# Side-chain variants of a minibinder against RNA polymerase subunit omega

The site on this target, DNA-directed RNA polymerase subunit omega from Alicyclobacillaceae, posed a mixed chemical problem. Small hydrophobic side chains and a tyrosine lay along a helix among lysines and arginine, so a binder had to cover a nonpolar strip while accommodating positive charge at both ends. All structures and binding outcomes described here were predicted by computer, and none was measured.

Target sequence: MIYPSIDRLLERCNSKYALVVLAAKRARKLQNETLNQPGASTTRNVSRALWEIHDGVVRCKNFDGE

Starting binder sequence: SRRFKDMIRAAIRVSERILSAGRAIVNVSDDELKEMIREAIVEEGLESRAKEVFSDALDLMRITRALAAEEAKSDEEAIEFLSIFLETAKQIAD

The predicted pose of the binder on its target:
């Protein structure tokens, strides 16, 4: 519980880069998780990843501080 | 914003070129990325904003390459990751 909040990380993050990269990373995880079923599609997994970020399920990180 | 969209348009073109060549982005050098971005700027008609688009797109592609290198266990996985990145960029551009 000593880690910075997602909201603080977003403040430090260049959100334009973080949005694209985080969405792609999440979409890849969804694609790997759905290999069996339901009929995985890159388009659907990408759309789902974007909605998860929009809804606050997945947050951006500060990529500059790697 | 226009700057964000311009960056994405350039990144889409670069990603399409890398994938068309059958290459993993982890094997694409900085010099190659820079050349591909310069070509993408011309192809998208972004010459009047070339300086900022080049900087933005280079940063994005370097981050994407670094993430691919961190996440992918093979060139095949890196190619798949870049194809997912491309679809993501296309949906964001819409």
């Amino acid at each position: 519980m000593i880690y910075p909040s997602i909201d603080r990380l977003l403040e430090r993050c260049n959100s334009k880069y973080a949005l694209v990269v985080l969405a792609a990373k999440r979409a890849r995880k969804l694609q790997n998780e759905t290999l069996n079923q339901p009929g995985a599609s890159t388009t659907r997994n990408v759309s789902r990843a974007l909605w998860e970020i929009h809804d606050g399920v997945v947050r951006c990180k500060n990529f500059d501080g790697e | 914003s226009r700057r964000f969209k311009d960056m994405i348009r350039a990144a889409i073109r670069v990603s399409e070129r890398i994938l068309s060549a059958g290459r993993a982005i982890v094997n694409v050098s900085d010099d190659e990325l820079k050349e591909m971005i310069r070509e993408a700027i011309v192809e998208e008609g972004l010459e009047s904003r070339a300086k900022e688009v080049f900087s933005d797109a280079l940063d994005l592609m370097r981050i994407t390459r670094a993430l691919a290198a961190e996440e992918a266990k093979s060139d095949e996985e890196a190619i798949e990751f870049l194809s997912i990145f491309l679809e993501t960029a296309k949906q964001i551009a819409d």

The 94-residue binder engaged the site through helices 1, 3 and 4. Its hydrophobic residues covered target Y17, V20, V21 and A24, while its acidic residues paired with target K16, K25 and R28. Each step introduced mutations into the best design so far.

## Step 1: L to A at position 67 and I to L at position 92

Together, these mutations were predicted to boost binding, and both were kept. In helix 3, alanine gave up most of the leucine's contact with target V21 and K25. In helix 4, L92 retained target V20 and L50 but left L19. Target K25 switched its salt bridge from binder E71 to E70 and gained contact with binder F81. The helices may have settled more favorably, although neither mutation could be credited alone.

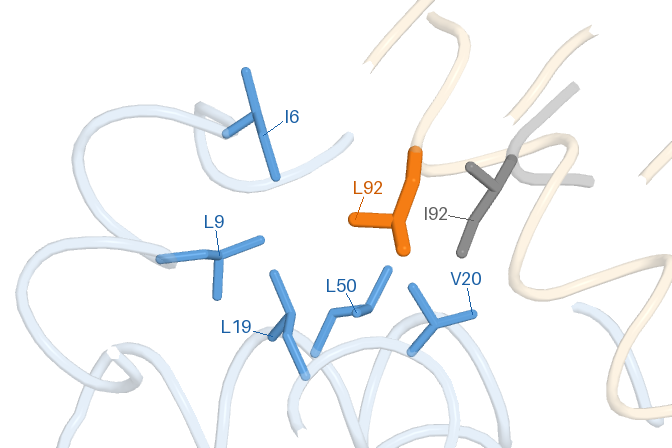
I to L at position 92 near target L19, V20 and L50, with the old side chain gray, the new one orange and target residues blue. Each close-up shows one of several predicted models, with close polar atoms joined by dashes; a bond that most other predictions lack is treated as absent in the text.

## Step 2: D to N at position 59 and I to M at position 63

Predicted binding improved with this helix 3 pair, which was carried forward. N59 preserved the aspartate's hydrogen bond and packing with target Y17, without the charge. M63 also stayed against target Y17, exchanging V21 for A18. A neutral amide may have been easier to bury, or flexible methionine may have fitted better beside the ring.

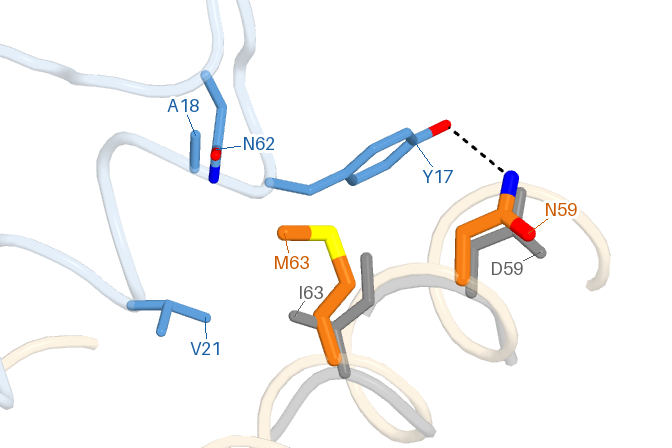
D to N at position 59 and I to M at position 63, with target Y17, A18 and V21.

## Step 3: Q to A at position 91

Alanine at this helix 4 position was expected to enhance affinity and was retained. Glutamine had touched target Y3, V46 and S47 and hydrogen-bonded to the backbone of T43 and S47. Alanine kept only the Y3 contact, and binder E87 also lost target T43 and V46. The lost contacts did not explain the gain, though accommodating the polar glutamine may have cost more than its hydrogen bonds returned.

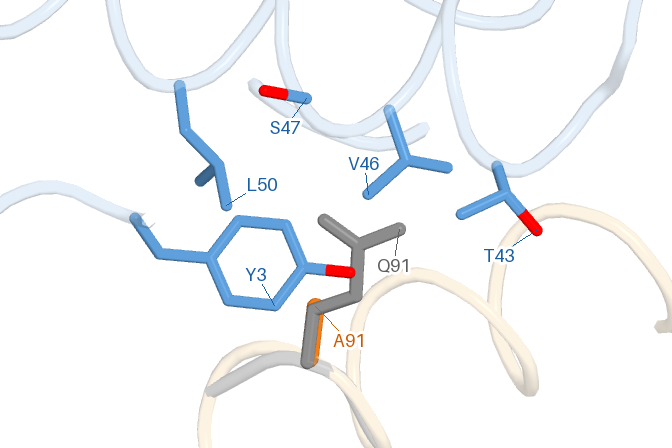
Q to A at position 91, with target Y3, T43, V46 and S47.

## Step 4: I to L at position 8

Leucine left predicted binding unchanged and was not adopted. Both isomers reached target V20 from helix 1, suggesting that this hydrophobic contact was insensitive to where the side chain branched.

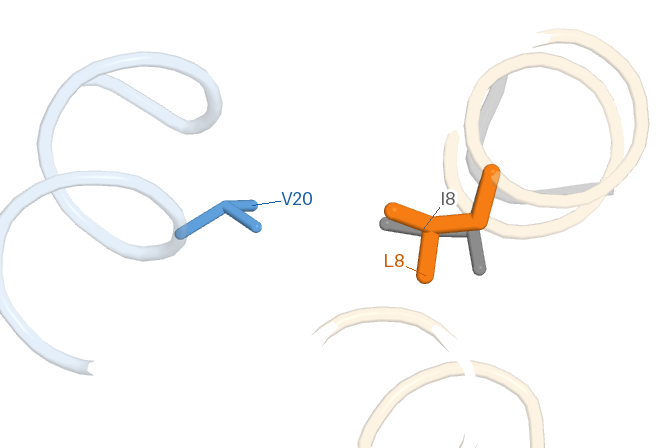
I to L at position 8, beside target V20.

## Step 5: E to D at position 71 and D to E at position 75

These exchanges were predicted to be tolerated, without benefit, and were not kept. In helix 3, E71 had rested against target K25 and formed a salt bridge and a backbone hydrogen bond with R28. The shorter D71 formed salt bridges with both, preserving the charge pairing. Position 75, in helix 4, made no lasting target contact in either form.

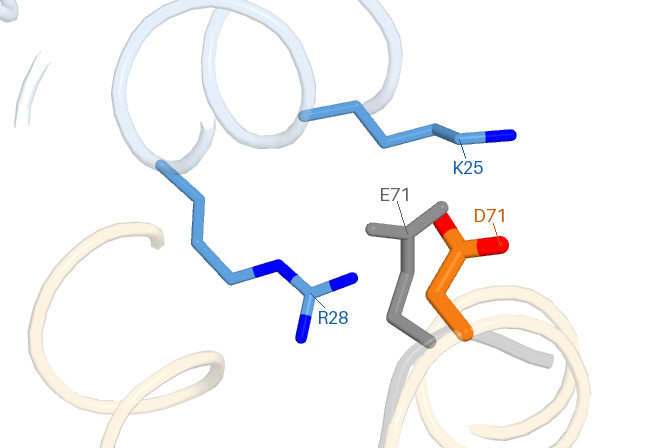
E to D at position 71, with target K25 and R28.

## Step 6: D to I at position 56 and F to V at position 85

This pair was predicted to diminish binding sharply and was rejected. In helix 3, D56 had formed a salt bridge with target K16 and a hydrogen bond with Y17. Isoleucine could make neither and only grazed the tyrosine. In helix 4, V85 kept target A24 but lost V20, and binder F4 lost target I6 and V20. Either missing polar bonds or poorer hydrophobic coverage could have been responsible.

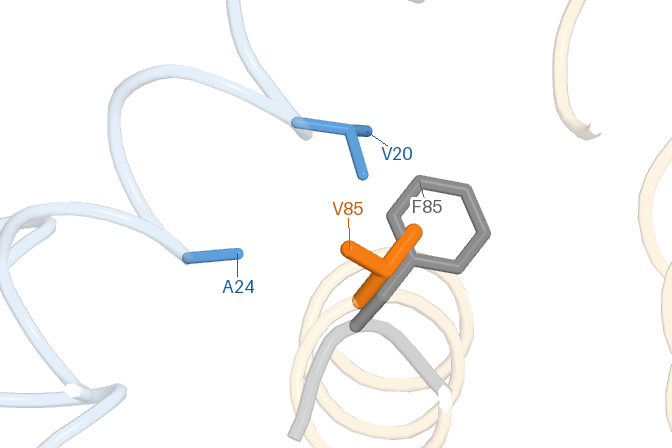
F to V at position 85, with target V20 and A24.

## Step 7: M to V at position 63 and A to W at position 91

The combination was expected to reduce affinity greatly and was discarded. V63 touched target V21 in place of the methionine's partners, target Y17, A18 and F63. W91 extended beyond target Y3 to V46, S47 and L50. Lost packing around the tyrosine and crowding by tryptophan were both plausible causes.

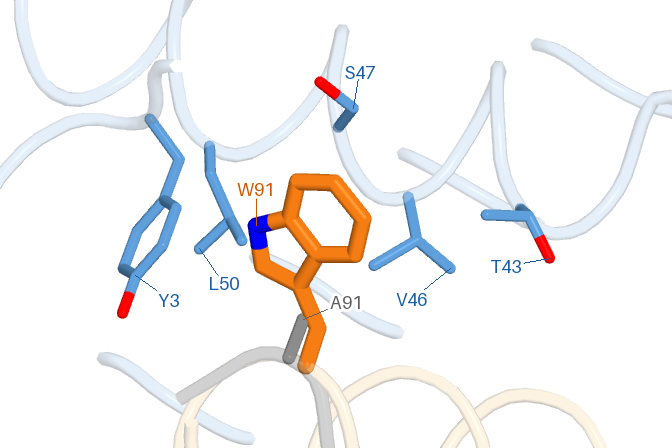
A to W at position 91, with target Y3, V46, S47 and L50.

## Step 8: E to D at position 71 and F to R at position 85

Predicted binding was reduced, and neither mutation was kept. D71 paired with target K25 but no longer reached R28. R85 retained target A24, while both it and binder I8 lost V20. Because D71 had been tolerated in step 5, the likelier cause was replacing an aromatic ring with a charge on the nonpolar strip.

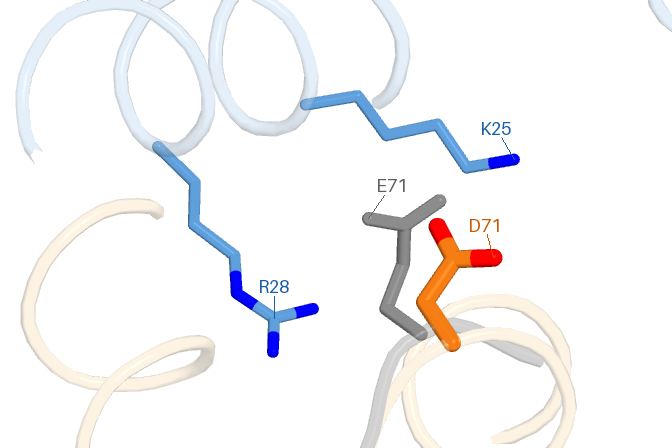
E to D at position 71, near target K25 and R28.

## Step 9: S to Y at position 1

Tyrosine at the binder's N-terminus was predicted to be severely damaging and was rejected. Serine had only brushed target I6, whereas the ring packed against it. This added contact did not explain the result.

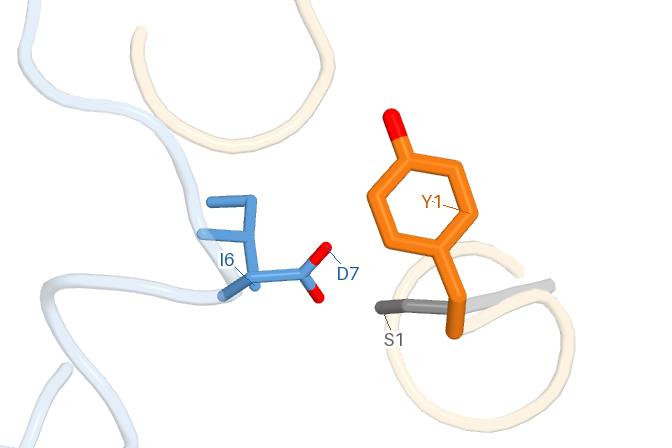
S to Y at position 1, with target I6 and D7.

## Step 10: I to L at position 8 and E to D at position 71

This pairing was expected neither to help nor to hurt, so the best design so far stood. L8 maintained contact with target V20, and D71 bridged to target K25 while losing R28. The same D71 contacts had appeared in step 8, further implicating binder R85 in that decline.

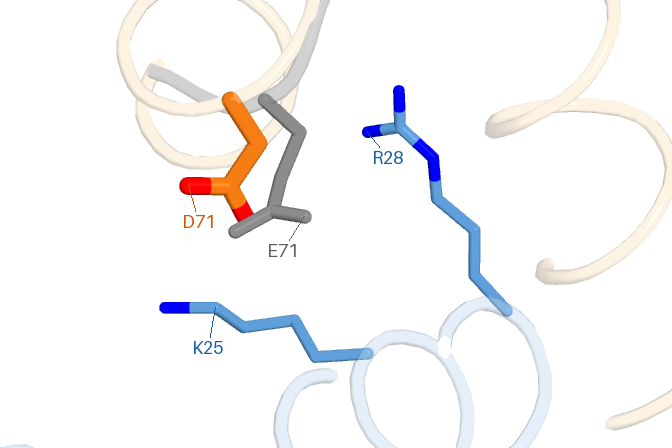
E to D at position 71, alongside target K25 and R28.

## Step 11: F to L at position 85 and A to M at position 91

These helix 4 mutations were expected to hurt and were dropped. L85 kept target V20 and A24 and added V21. M91 gained a backbone hydrogen bond with target Y3 and reached T43, V46, S47 and L50. However, binder I8, I84 and T88 lost target V20, A27 and A23, respectively. The new contacts may have come at the expense of fit along the central strip, with neither mutation's share isolated.

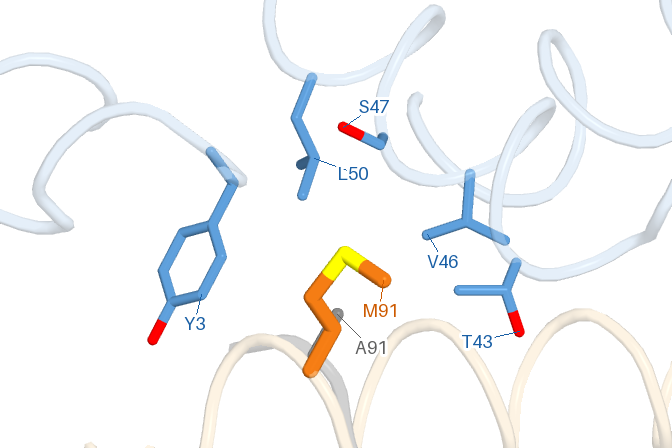
A to M at position 91, with target Y3, T43, V46, S47 and L50.

## Step 12: E to P at position 71

Proline was predicted to be tolerated but brought no gain and was not retained. The glutamate's interactions with target K25 and R28 dwindled to a faint contact with R28, and binder E77 also lost its salt bridge to that arginine. These charge pairs apparently contributed little, perhaps because water competed for them.

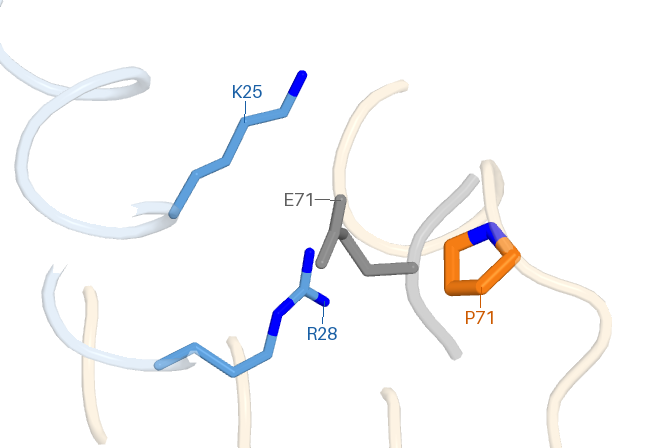
E to P at position 71, with target K25 and R28.

## Step 13: E to M at position 87

Predicted binding stayed level with methionine, and glutamate was kept. Both side chains lay against target T42 from helix 4, suggesting that this contact did not require a charge.

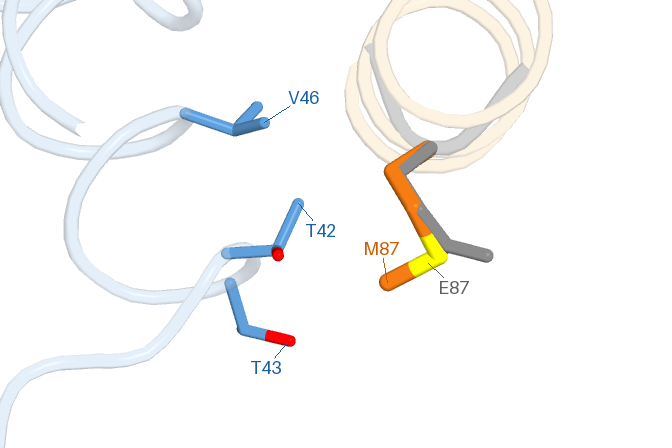
E to M at position 87, with target T42, T43 and V46.

## Step 14: F to D at position 4

Aspartate in helix 1 was expected to leave affinity about the same and was not adopted. Phenylalanine had covered target I6, K16 and V20. D4 instead formed a salt bridge with target K16, while approaching the like charge of target D7. Binder S1 gained a backbone hydrogen bond with that D7, and binder I8 lost target V20. The polar gains may have offset the repulsion and lost packing.

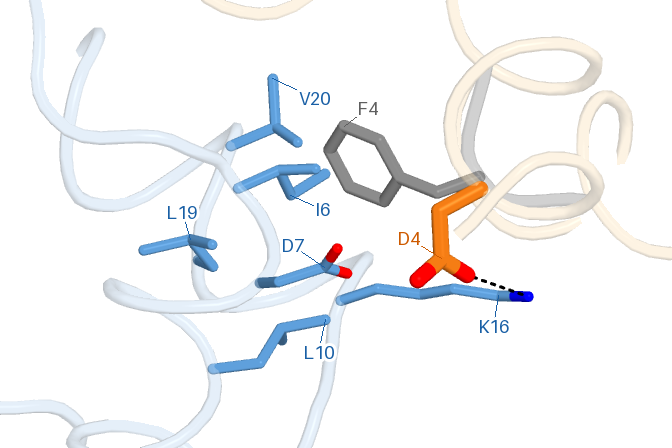
F to D at position 4, with target I6, D7, K16 and V20.

## Step 15: D to E at position 56

Lengthening this acid left predicted binding unchanged, so aspartate remained. E56 preserved the packing and salt bridge with target K16 but lost the hydrogen bond to Y17. That bond therefore seemed dispensable, at least while the charge pair survived.

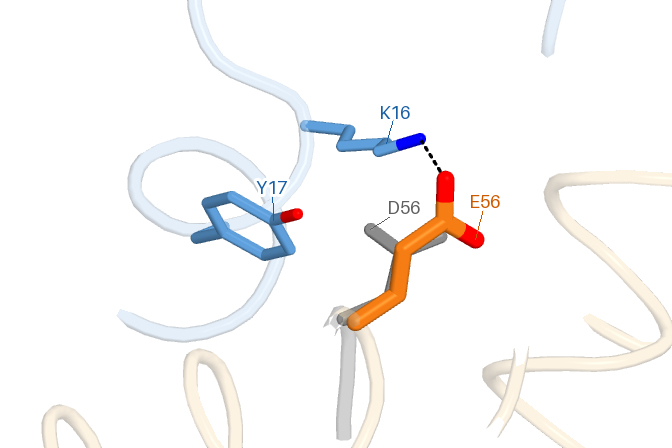
D to E at position 56, with target K16 and Y17.

## Step 16: T to W at position 88

Tryptophan was predicted to diminish binding drastically and was rejected. Threonine in helix 4 had sat against target A23 and A24, whose small side chains allowed a close approach. The mutant could not be placed reliably on the target, so its contacts were unknown. The large ring probably lacked room between the helices.

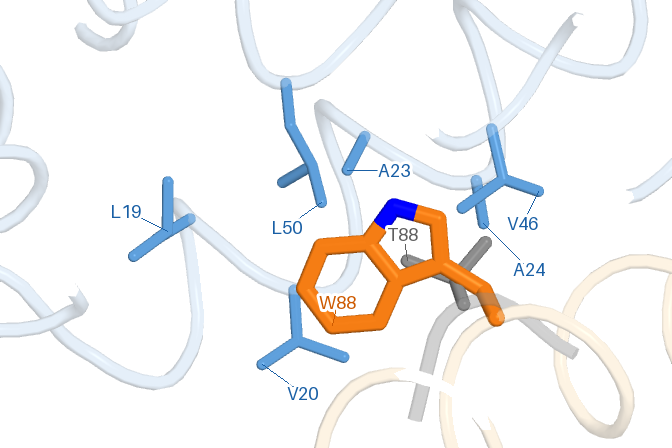
T to W at position 88, with target V20, A23, A24 and V46.

## Step 17: E to K at position 71

The charge reversal was predicted to be neutral for binding and was not carried forward. K71 lay against target R28 without the glutamate's polar bonds, and the salt bridge from binder E77 disappeared. As with proline, acidic partners for this arginine appeared optional.

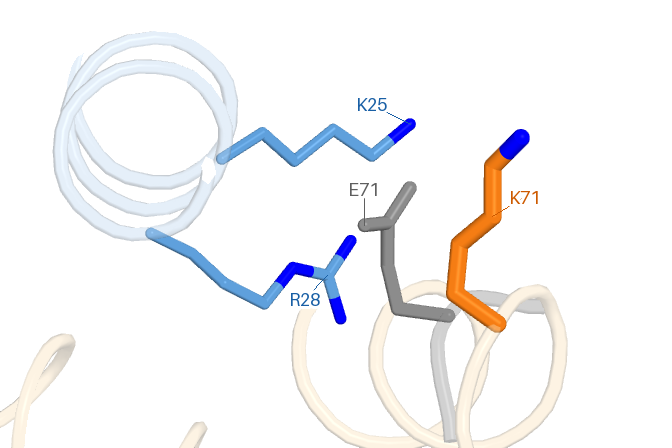
E to K at position 71, with target K25 and R28.

## Step 18: A to V at position 10 and D to N at position 94

No appreciable change in affinity was expected from this pair, and neither was kept. Position 10 in helix 1 and position 94 at the C-terminus had no persistent target contact before or after mutation, consistent with that outcome.

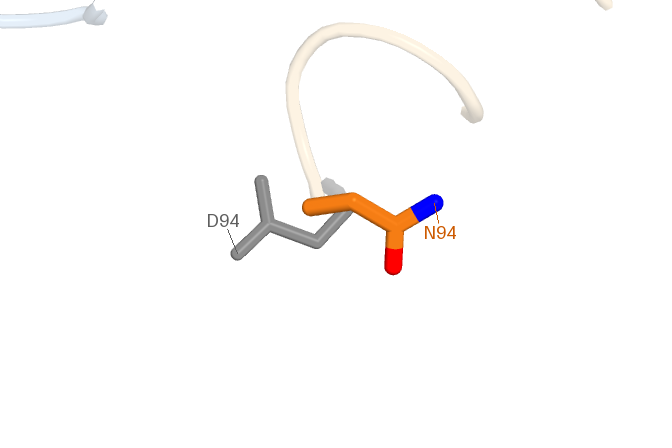
D to N at position 94, with no target residue near enough to show.

## Step 19: M to R at position 63 and A to I at position 91

These mutations were predicted to be tolerated without advantage and were not adopted. R63 stayed against target Y17 but lost target A18 and F63. I91 added target T43 and V46 to its Y3 contact, and binder E87 regained a hydrogen bond to T43. A side chain larger than alanine could thus be accommodated at position 91, although opposing effects might have cancelled.

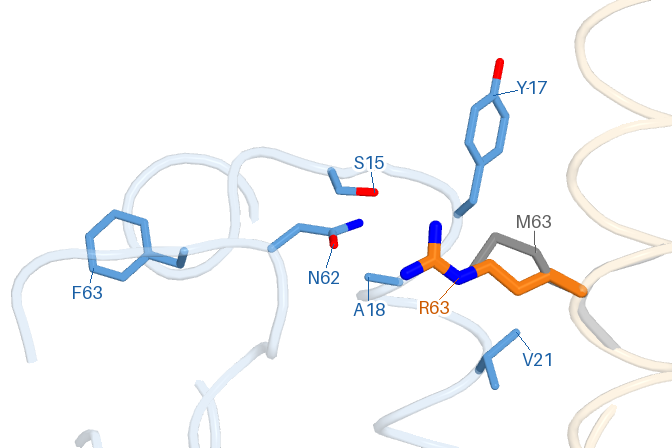
M to R at position 63, with target Y17, A18 and F63.

## The resulting design

The best design overall came from step 3. It carried L to A at position 67, I to L at position 92, D to N at position 59, I to M at position 63 and Q to A at position 91. Its predicted binding was greatly improved over the start, and its interface was modelled with confidence.

Final binder sequence: SRRFKDMIRAAIRVSERILSAGRAIVNVSDDELKEMIREAIVEEGLESRAKEVFSDALNLMRMTRAAAAEEAKSDEEAIEFLSIFLETAKALAD

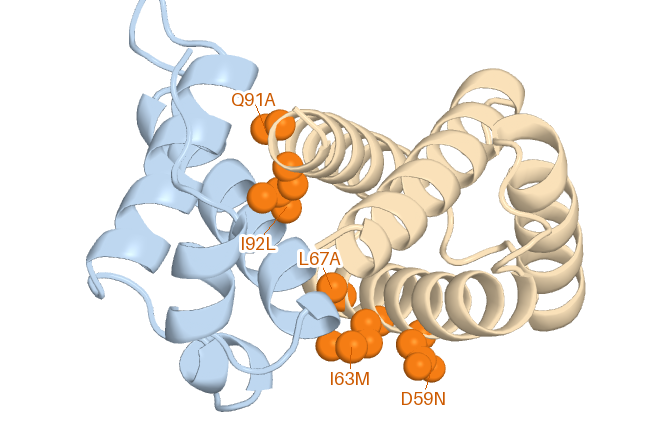
The final complex, with the target pale blue, the binder pale orange and side chains differing from the start as orange spheres.

## What the predictions favored

The predictions favored close hydrophobic coverage of target V20, A23 and A24, supplied largely by binder F81, I84, F85, T88 and L92. Position 88 appeared to need a compact side chain. Phenylalanine seemed preferable at position 85, since every replacement accompanied a decline, though always with a second mutation. At position 91, alanine outperformed glutamine, isoleucine was tolerated in a pair, and methionine and tryptophan appeared only in poorer pairs.

Around target K16 and Y17, the favored arrangement had an acid at binder position 56, asparagine at 59 and a long side chain at 63 that reached the tyrosine. Binder positions 4, 71 and 87 accepted changes in charge, and additional contacts were no guarantee of better predicted binding. The predictions argued most directly against tryptophan at position 88 and tyrosine at position 1, and more tentatively against shrinking or charging position 85 or removing the acid at position 56.